The starting design is an 87-residue helical minibinder that lies across the β-strands of a cold shock domain-containing protein from Paenibacillus.

Target sequence: MKTKGMVKWFSVKKGYGFVIGEDGQDAFVHWSNIKMDGFKALNDGVSVEYRLEPSDKGMIAKDITLVEEA

Starting binder: SMSALEKARLVRKLVKEGKVEDGLEVFDEVVDDVMGDMEAFINVATYYSDVRDLVKQIQNGEGDKEEKIKKALKITEDLEKYVKKLQ

Structure prediction before any mutation:
């Protein structure tokens, strides 16, 4: 099931950041889970869709894609 | 150089003193120290992101500064406990 949200922040240098869903739930982003052309950075506030996975202390965002709407 | 636990204690001290930007900078180093362990990385990064939000709110003049410092301090206490368990 895909979740809609936006990029909270992302560090290209360190390869991680966070997204926040429409319900306010934060999720950890690792660069390896971003489904984009390889060099694109996730700018603050960019709309995304992703799959949530639970972890011991939080949520992980996987299969992250930019939301493209006409 | 300082261990991850020594850095976590410094983060707590700096936040308690209201030096929240300095605290966040040291916190970022704690994340770096644990990046090699994915479980620890995710957990510590989650604490980091919560404190980062509070620091940005303080910087933007959003809400009650002292309340946000108290929230950040509680997070840094949880960080220290977590990092101590890793040692």
């Amino acid at each position: 099931m895909k979740t809609k949200g936006m990029v909270k922040w992302f560090s290209v240098k360190k390869g991680y950041g966070f997204v926040i869903g429409e319900d306010g739930q934060d999720a950890f982003v690792h660069w390896s889970n971003i489904k984009m052309d390889g060099f694109k950075a996730l700018n603050d506030g960019v709309s995304v869709e992703y799959r949530l996975e639970p972890s011991d202390k939080g949520m992980i965002a996987k299969d992250i894609t930019l939301v493209e709407e006409a | 150089s300082m261990s991850a636990l020594e850095k976590a204690r410094l983060v707590r001290k700096l936040v308690k003193e209201g030096k929240v930007e300095d605290g966040l900078e040291v916190f970022d180093e704690v994340v770096d120290d644990v990046m090699g362990d994915m479980e620890a990385f995710i957990n510590v990064a989650t604490y980091y992101s919560d404190v980062r939000d509070l620091v940005k709110q303080i910087q933007n003049g959003e809400g009650d500064k002292e309340e946000k410092i108290k929230k950040a301090l509680k997070i840094t206490e949880d960080l220290e406990k977590y990092v101590k368990k890793l040692q």

Every structure here is computed, and every verdict on binding is a prediction from the modelled interface rather than a measurement.

The binder's third helix supplies most of the contacts. Its Phe41, Ile42 and Ala45 cover a patch formed by target Tyr16, Phe18, Phe28 and Ile60, while its Tyr48, Ser49 and Arg52 gather around target Trp9. From the second helix, Asp28 and Asp32 form salt bridges with target Lys14. Each mutant is made from, and compared with, the best design so far, called the baseline.

## Mutant 1: D53S

D53S in the binder, when compared with the baseline, produces looser predicted binding. Binder Asp53 forms a salt bridge with target Lys8, although it also lies near the like charge of target Asp26. Serine only grazes the lysine, so losing the bridge apparently outweighs any relief from repulsion.

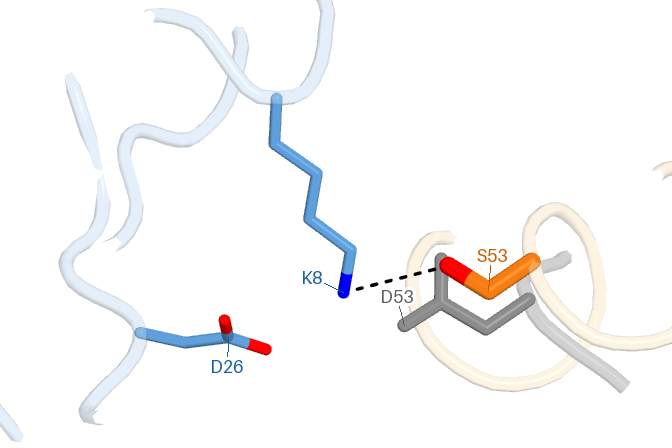
D53S beside target Lys8 and Asp26, with the old side chain in gray, the new one in orange and target residues in blue. Only one of the repeated predictions is pictured each time, with dashes for its possible hydrogen bonds; the discussion ignores those that don't recur across predictions.

## Mutant 2: V11A and Y47L

Against the baseline, V11A with Y47L likely ties on predicted binding. Neither binder position, in the first and third helices respectively, keeps a consistent contact with the target before or after, which fits the tie. The starting design remains the baseline.

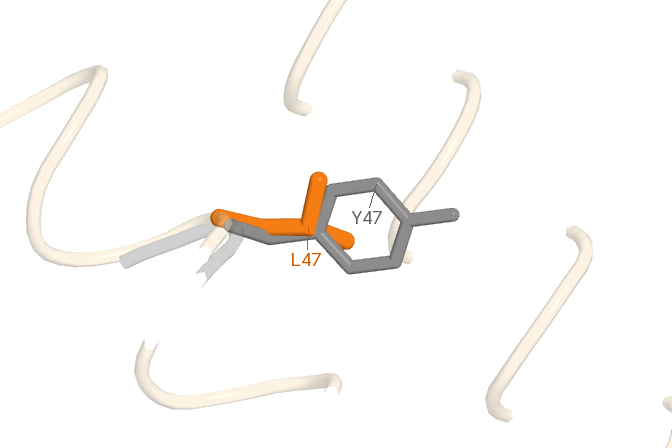
Y47L, with no target residue near enough to be drawn.

## Mutant 3: S49V

The S49V replacement seems to hurt predicted binding severely. Binder Ser49 hydrogen-bonds to target Lys8 and Trp9 and rests against Phe18; with valine, the binder cannot be placed reliably. Valine has no hydroxyl to make those bonds, and its branched shape may also crowd the site.

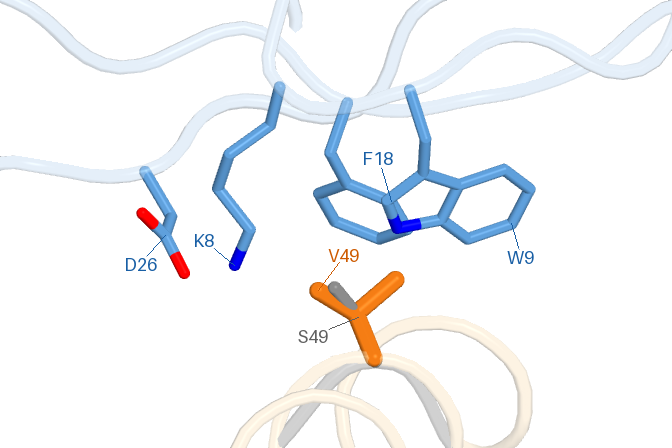
S49V laid onto the baseline pose, with target Lys8, Trp9, Phe18 and Asp26.

## Mutant 4: F41L and Y48W

Following F41L and Y48W, the target is expected to be bound far worse than by the baseline. Binder Phe41 originally lies against target Tyr16 and Phe28, and binder Tyr48 against target Trp9. The mutant yields no dependable complex. Removing one ring and enlarging another may spoil the aromatic fit, but their effects cannot be separated.

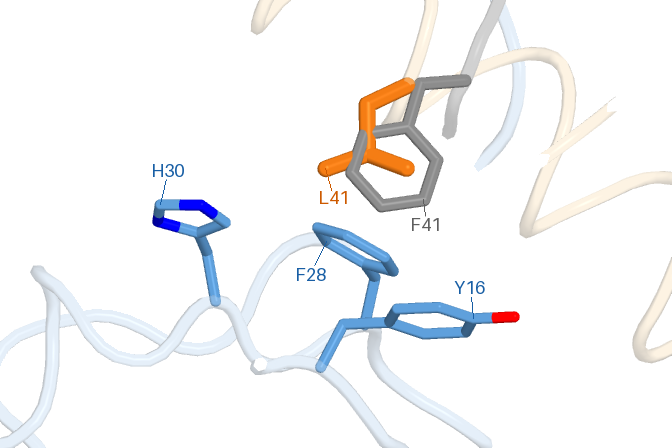
F41L with target Tyr16, Phe28 and His30.

## Mutant 5: E39M and F41R

Carrying E39M and F41R, the design is predicted to be a far weaker binder than the baseline. Its position on the target becomes uncertain. Methionine removes a negative charge near target Asp56, which might be welcome, but arginine puts a charge where phenylalanine met target Tyr16 and Phe28, plausibly at a greater cost.

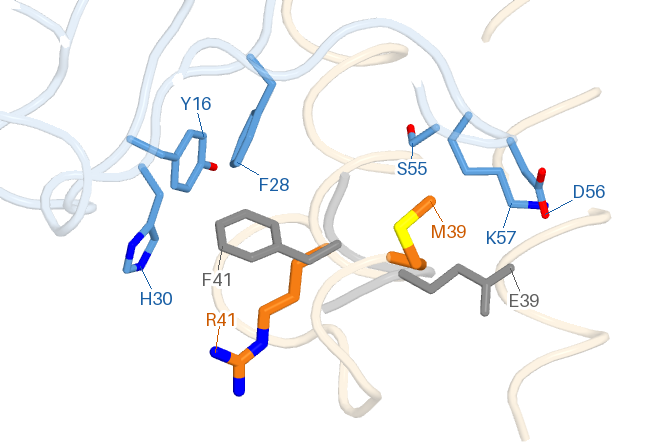
E39M and F41R with target Tyr16, Phe28, His30 and Asp56.

## Mutant 6: V31E and E39Y

V31E and E39Y produce much looser modelled binding than the baseline. Binder Val31, in the second helix, offers a nonpolar surface to target Tyr16, and glutamate may suit that ring poorly. Tyrosine meanwhile trades charge for bulk near target Asp56. No convincing arrangement emerges to show which matters more.

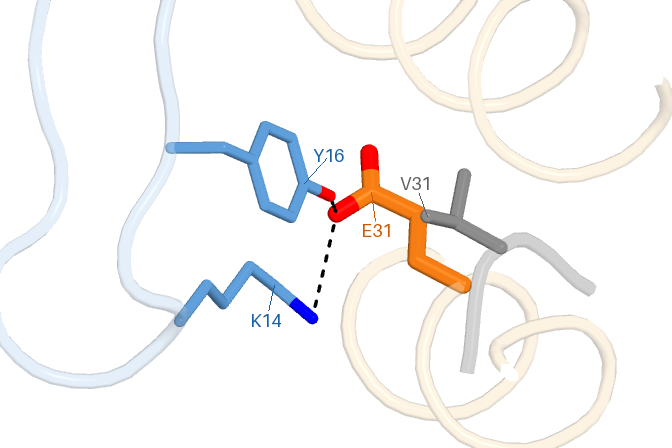
V31E with target Lys14 and Tyr16.

## Mutant 7: M38L and E39N

Against the baseline, M38L with E39N likely loses heavily on predicted binding. Binder Met38 only brushes target His30, and Glu39 sits near the like-charged target Asp56, yet the mutant has no well-defined placement. These contacts do not explain so large a loss.

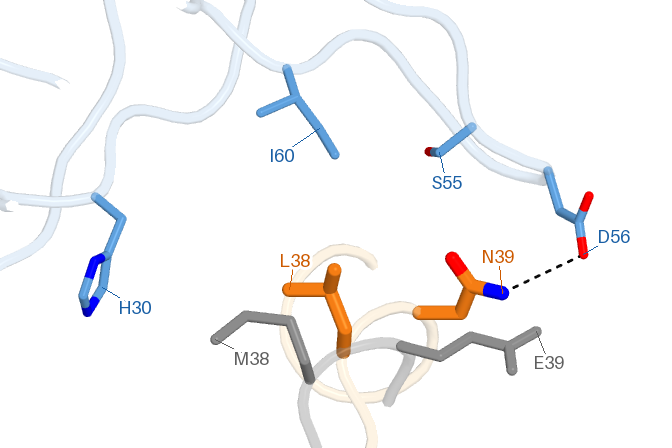
M38L and E39N with target His30, Ser55, Asp56 and Ile60.

## Mutant 8: F41S and D50Q

The F41S and D50Q replacements seem to do great harm to predicted binding. Glutamine removes a like charge near target Asp26, but serine is probably too small and polar to cover target Tyr16 and Phe28. As in both earlier pairs that replace binder Phe41, no reliable complex results.

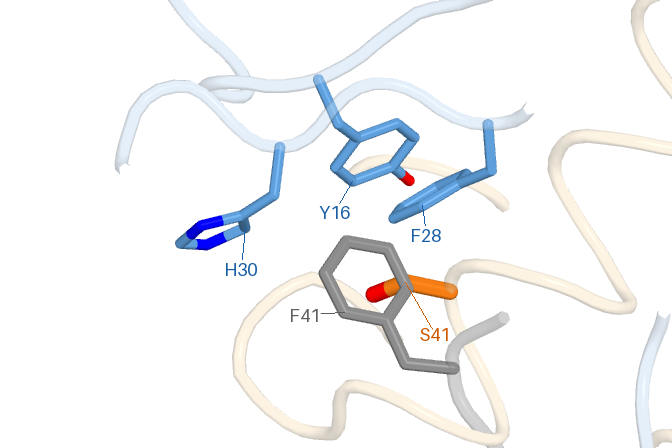
F41S with target Tyr16, Phe28 and His30.

## Mutant 9: S49G and R52L

Following S49G and R52L, the target is predicted to be held far less well than by the baseline. Both original binder residues contact target Trp9, serine by a hydrogen bond and arginine by packing, and the mutant's pose is unresolved. Disturbing both may be costly, and glycine can also loosen a helix.

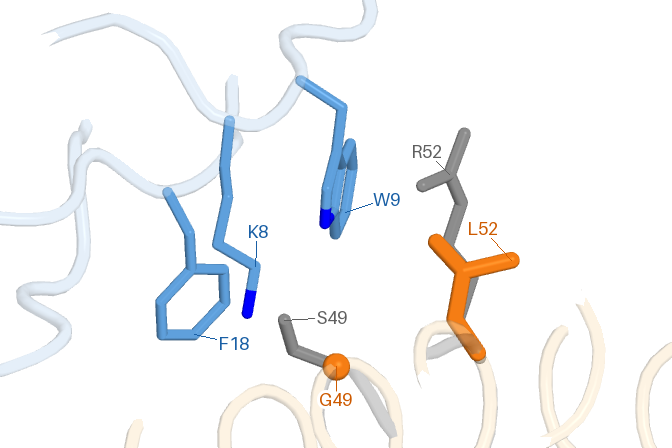
S49G and R52L laid onto the baseline pose, with target Lys8, Trp9 and Phe18.

## Mutant 10: D32S and Y48F

Carrying D32S and Y48F, the binder is probably no different from the baseline in computed affinity. Binder Ser32 hydrogen-bonds to target Lys14 in place of the salt bridge, and binder Phe48 still meets target Trp9, suggesting that the tyrosine hydroxyl is dispensable. Binder Ser49 loses its bond to target Lys8. Neither replacement is kept.

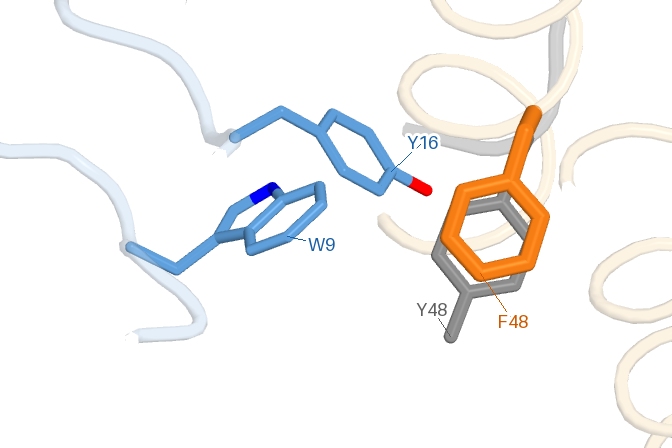
Y48F with target Trp9 and Tyr16.

## Mutant 11: A45D and D53Q

A45D and D53Q, compared with the baseline, give far looser predicted binding. Binder Ala45 nestles among target Tyr16, Phe18 and Phe28, where burying a carboxylate should be expensive. Glutamine also gives up the salt bridge to target Lys8. Both may contribute, since the mutant finds no trustworthy fit.

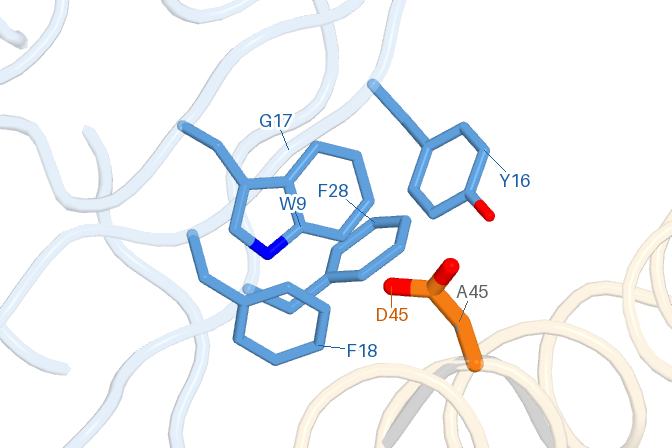
A45D laid onto the baseline pose, with target Trp9, Tyr16, Phe18 and Phe28.

## Mutant 12: N43R and S49G

Against the baseline, N43R with S49G likely loses by a wide margin on modelled binding. Binder Asn43 touches target Lys57, which an arginine could repel, and glycine again removes the hydroxyl that serves target Lys8 and Trp9. How this mutant would sit remains unclear.

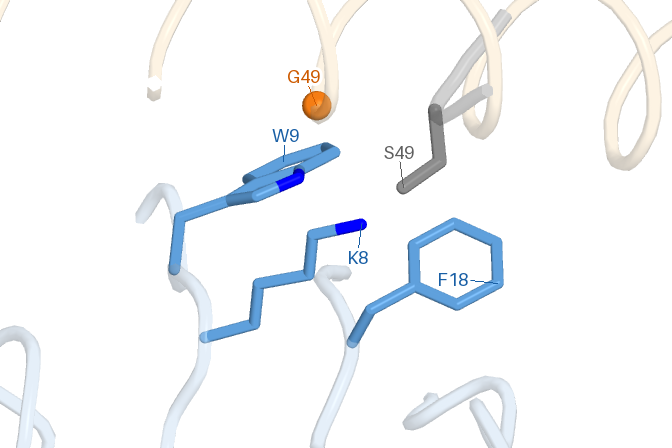
S49G with target Lys8, Trp9 and Phe18.

## Mutant 13: V11A and I42E

The V11A and I42E replacements seem to help predicted binding, and both enter the baseline. Binder Glu42 keeps isoleucine's contacts with target Phe28 and Ile60, presumably through its methylene groups. Elsewhere, binder Asn43 gains a hydrogen bond to target Ser55 and binder Tyr82 reaches target Lys57, while binder Met35 leaves target Tyr16. Position 11 still makes no lasting contact, so I42E is the likelier cause, though it is never tested alone.

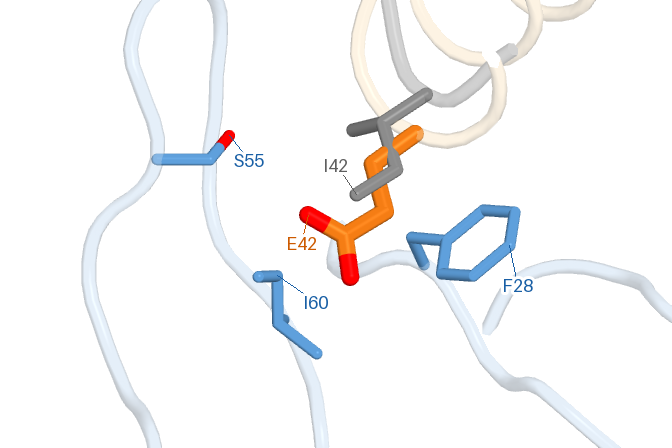
I42E with target Phe28, Ser55 and Ile60.

## Mutant 14: S49N

Following S49N, the target is expected to be bound better than by the baseline, and the replacement is carried forward. In the preceding design, binder Ser49 only packs against target Phe18. Asparagine retains that contact and hydrogen-bonds to target Lys8, Trp9 and Asp26. Its amide reaches farther and offers separate donor and acceptor groups, which probably suits this polar cluster in a way that valine and glycine cannot.

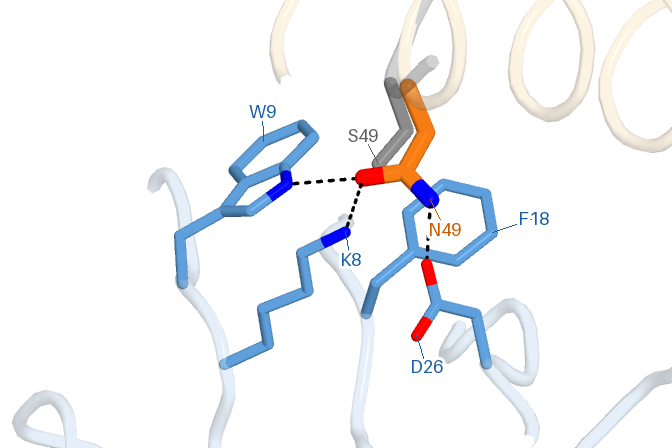
S49N with target Lys8, Trp9, Phe18 and Asp26.

## Mutant 15: Y47D and Y48W

Carrying Y47D and Y48W, the design is predicted to be a weaker binder than the baseline. Binder position 47 by now touches target Lys57, and aspartate adds a salt bridge there, while binder Trp48 stays against target Trp9. However, binder Asn43 loses its hydrogen bonds to target Ser55 and the Lys57 backbone, and binder Ala45 parts from target Phe18. Binder Glu39 and Arg52 also approach like charges, target Asp56 and Lys8 respectively. The new bridge apparently cannot offset these costs.

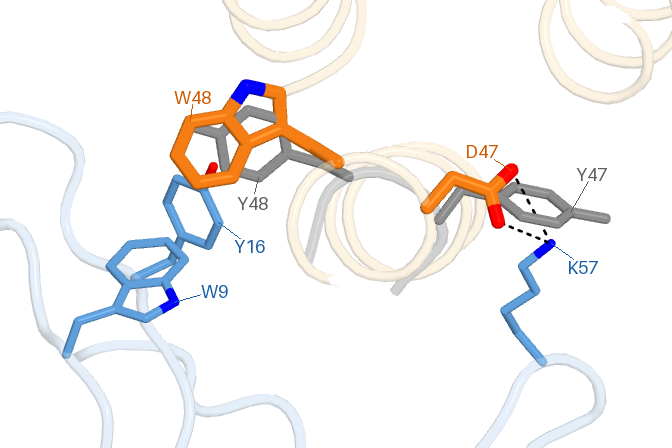
Y47D and Y48W with target Trp9, Tyr16 and Lys57.

## Mutant 16: T46I and Y47L

T46I and Y47L produce tighter predicted binding than the baseline, and both are retained. Binder Thr46 contacts only target Lys57, whereas isoleucine also reaches target Phe18 and Gly58, plausibly filling the space between strands and loop. Binder Leu47 keeps tyrosine's contact with that lysine, and Asp78 in the binder's fourth helix gains a salt bridge to it. Binder Asn43 also settles against target Asp56. Y47L was part of an earlier tie, but on a different baseline, so the credit belongs to the pair.

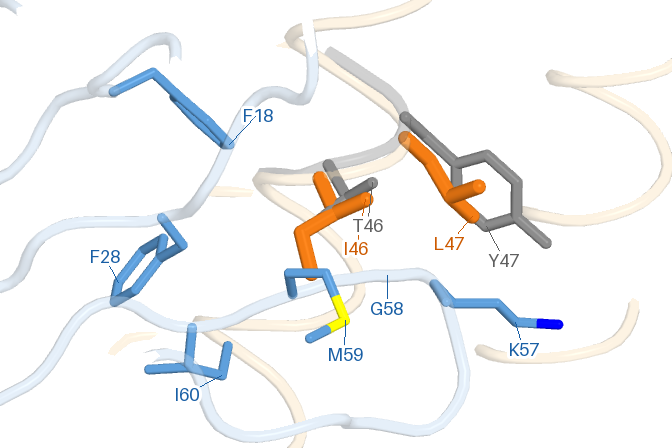
T46I and Y47L with target Phe18, Phe28, Lys57 and Gly58.

## Mutant 17: N43R and I46P

Against the baseline, N43R with I46P likely loses badly on computed binding. Binder Asn43 hydrogen-bonds to target Ser55 and the backbone of Asp56 and Lys57, whereas arginine merely leans on the lysine. Proline keeps only the contact with target Phe18 and may distort the helix. Binder Met35, Glu42 and Leu47 also lose packing, which a new backbone hydrogen bond from binder Asp28 to target Lys14 does not appear to repay.

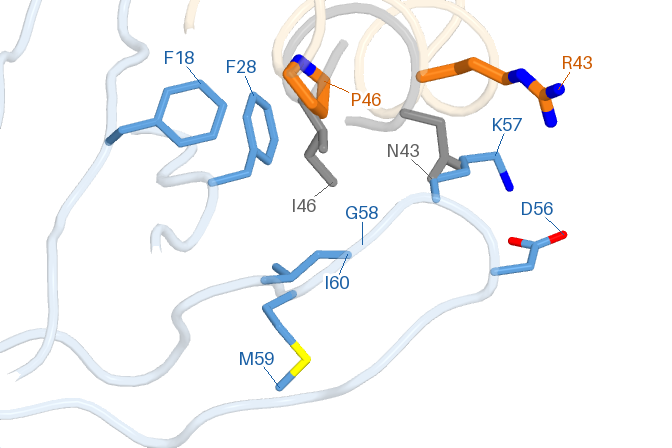
N43R and I46P with target Phe18, Asp56, Lys57 and Gly58.

## Mutant 18: D32Y and F41Y

The D32Y and F41Y replacements seem to hurt predicted binding greatly. Binder Tyr41 preserves the contacts with target Tyr16, Phe28 and His30 and adds a hydrogen bond to the target Lys14 backbone. Binder Tyr32, however, forfeits the salt bridge to that lysine and, unlike the earlier serine, offers nothing in return. Binder Met35 loses both target Lys14 and Tyr16, suggesting that the second helix partly disengages.

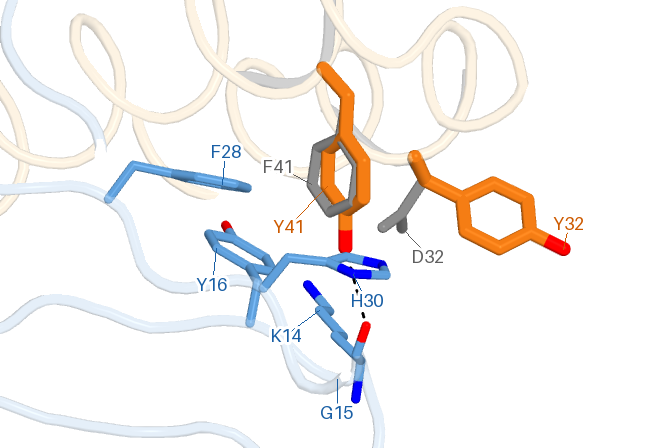
D32Y and F41Y with target Lys14, Tyr16, Phe28 and His30.

## Mutant 19: A45I and Y82L

Following A45I and Y82L, the target is expected to be bound far worse than by the baseline. Binder Ile45 meets the same target rings as alanine, but the pose shifts, perhaps to accommodate its bulk. Binder Glu42 moves from target Phe28 to Lys57, and binder Met35 and Met38 lose target Lys14 and His30 respectively. Binder Leu82 also lacks tyrosine's contact with target Lys57, so either replacement may contribute.

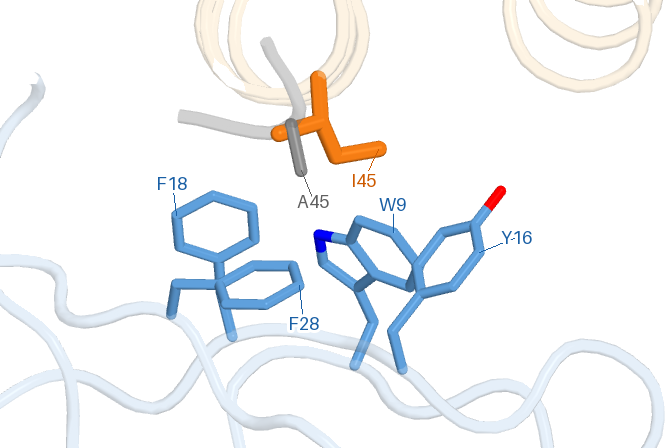
A45I with target Trp9, Tyr16, Phe18 and Phe28.

## The resulting design and the target's preferences

The best design is mutant 16, which carries V11A, I42E, T46I, Y47L and S49N. It is predicted to bind far better than the starting design, and its interface is modelled with confidence.

Final binder: SMSALEKARLARKLVKEGKVEDGLEVFDEVVDDVMGDMEAFENVAILYNDVRDLVKQIQNGEGDKEEKIKKALKITEDLEKYVKKLQ

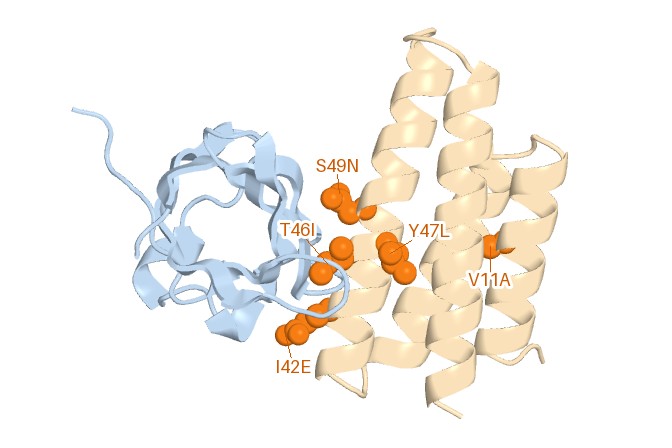
The final complex, with the target in pale blue, the binder in pale orange and side chains that differ from the start as orange spheres.

The predictions favor a helix fitted closely to the target's aromatic face. Binder Phe41 lies against target Tyr16, Phe28 and His30, a small Ala45 leaves room for the target's rings, and tyrosine or phenylalanine at binder position 48 meets target Trp9. The clearest evidence, from single replacements, supports asparagine at binder position 49, bonding to target Lys8, Trp9 and Asp26, and aspartate at position 53, paired with target Lys8.

They also favor holding the loops on either side. The target's Ser55 to Gly58 loop is engaged by binder Asn43 through hydrogen bonds and by nonpolar Ile46 and Leu47, supported by Asp78 and Tyr82, with glutamate accepted nearby at position 42. Target Lys14 is served by binder Asp28, Met35 and an acidic or small polar residue at position 32.

The predictions disfavor valine at binder position 49 and serine at 53. Less certainly, because the evidence comes from paired replacements, they argue against replacing Phe41, adding bulk or charge at 45, and placing arginine at 43, proline at 46, tryptophan at 48 or glycine at 49.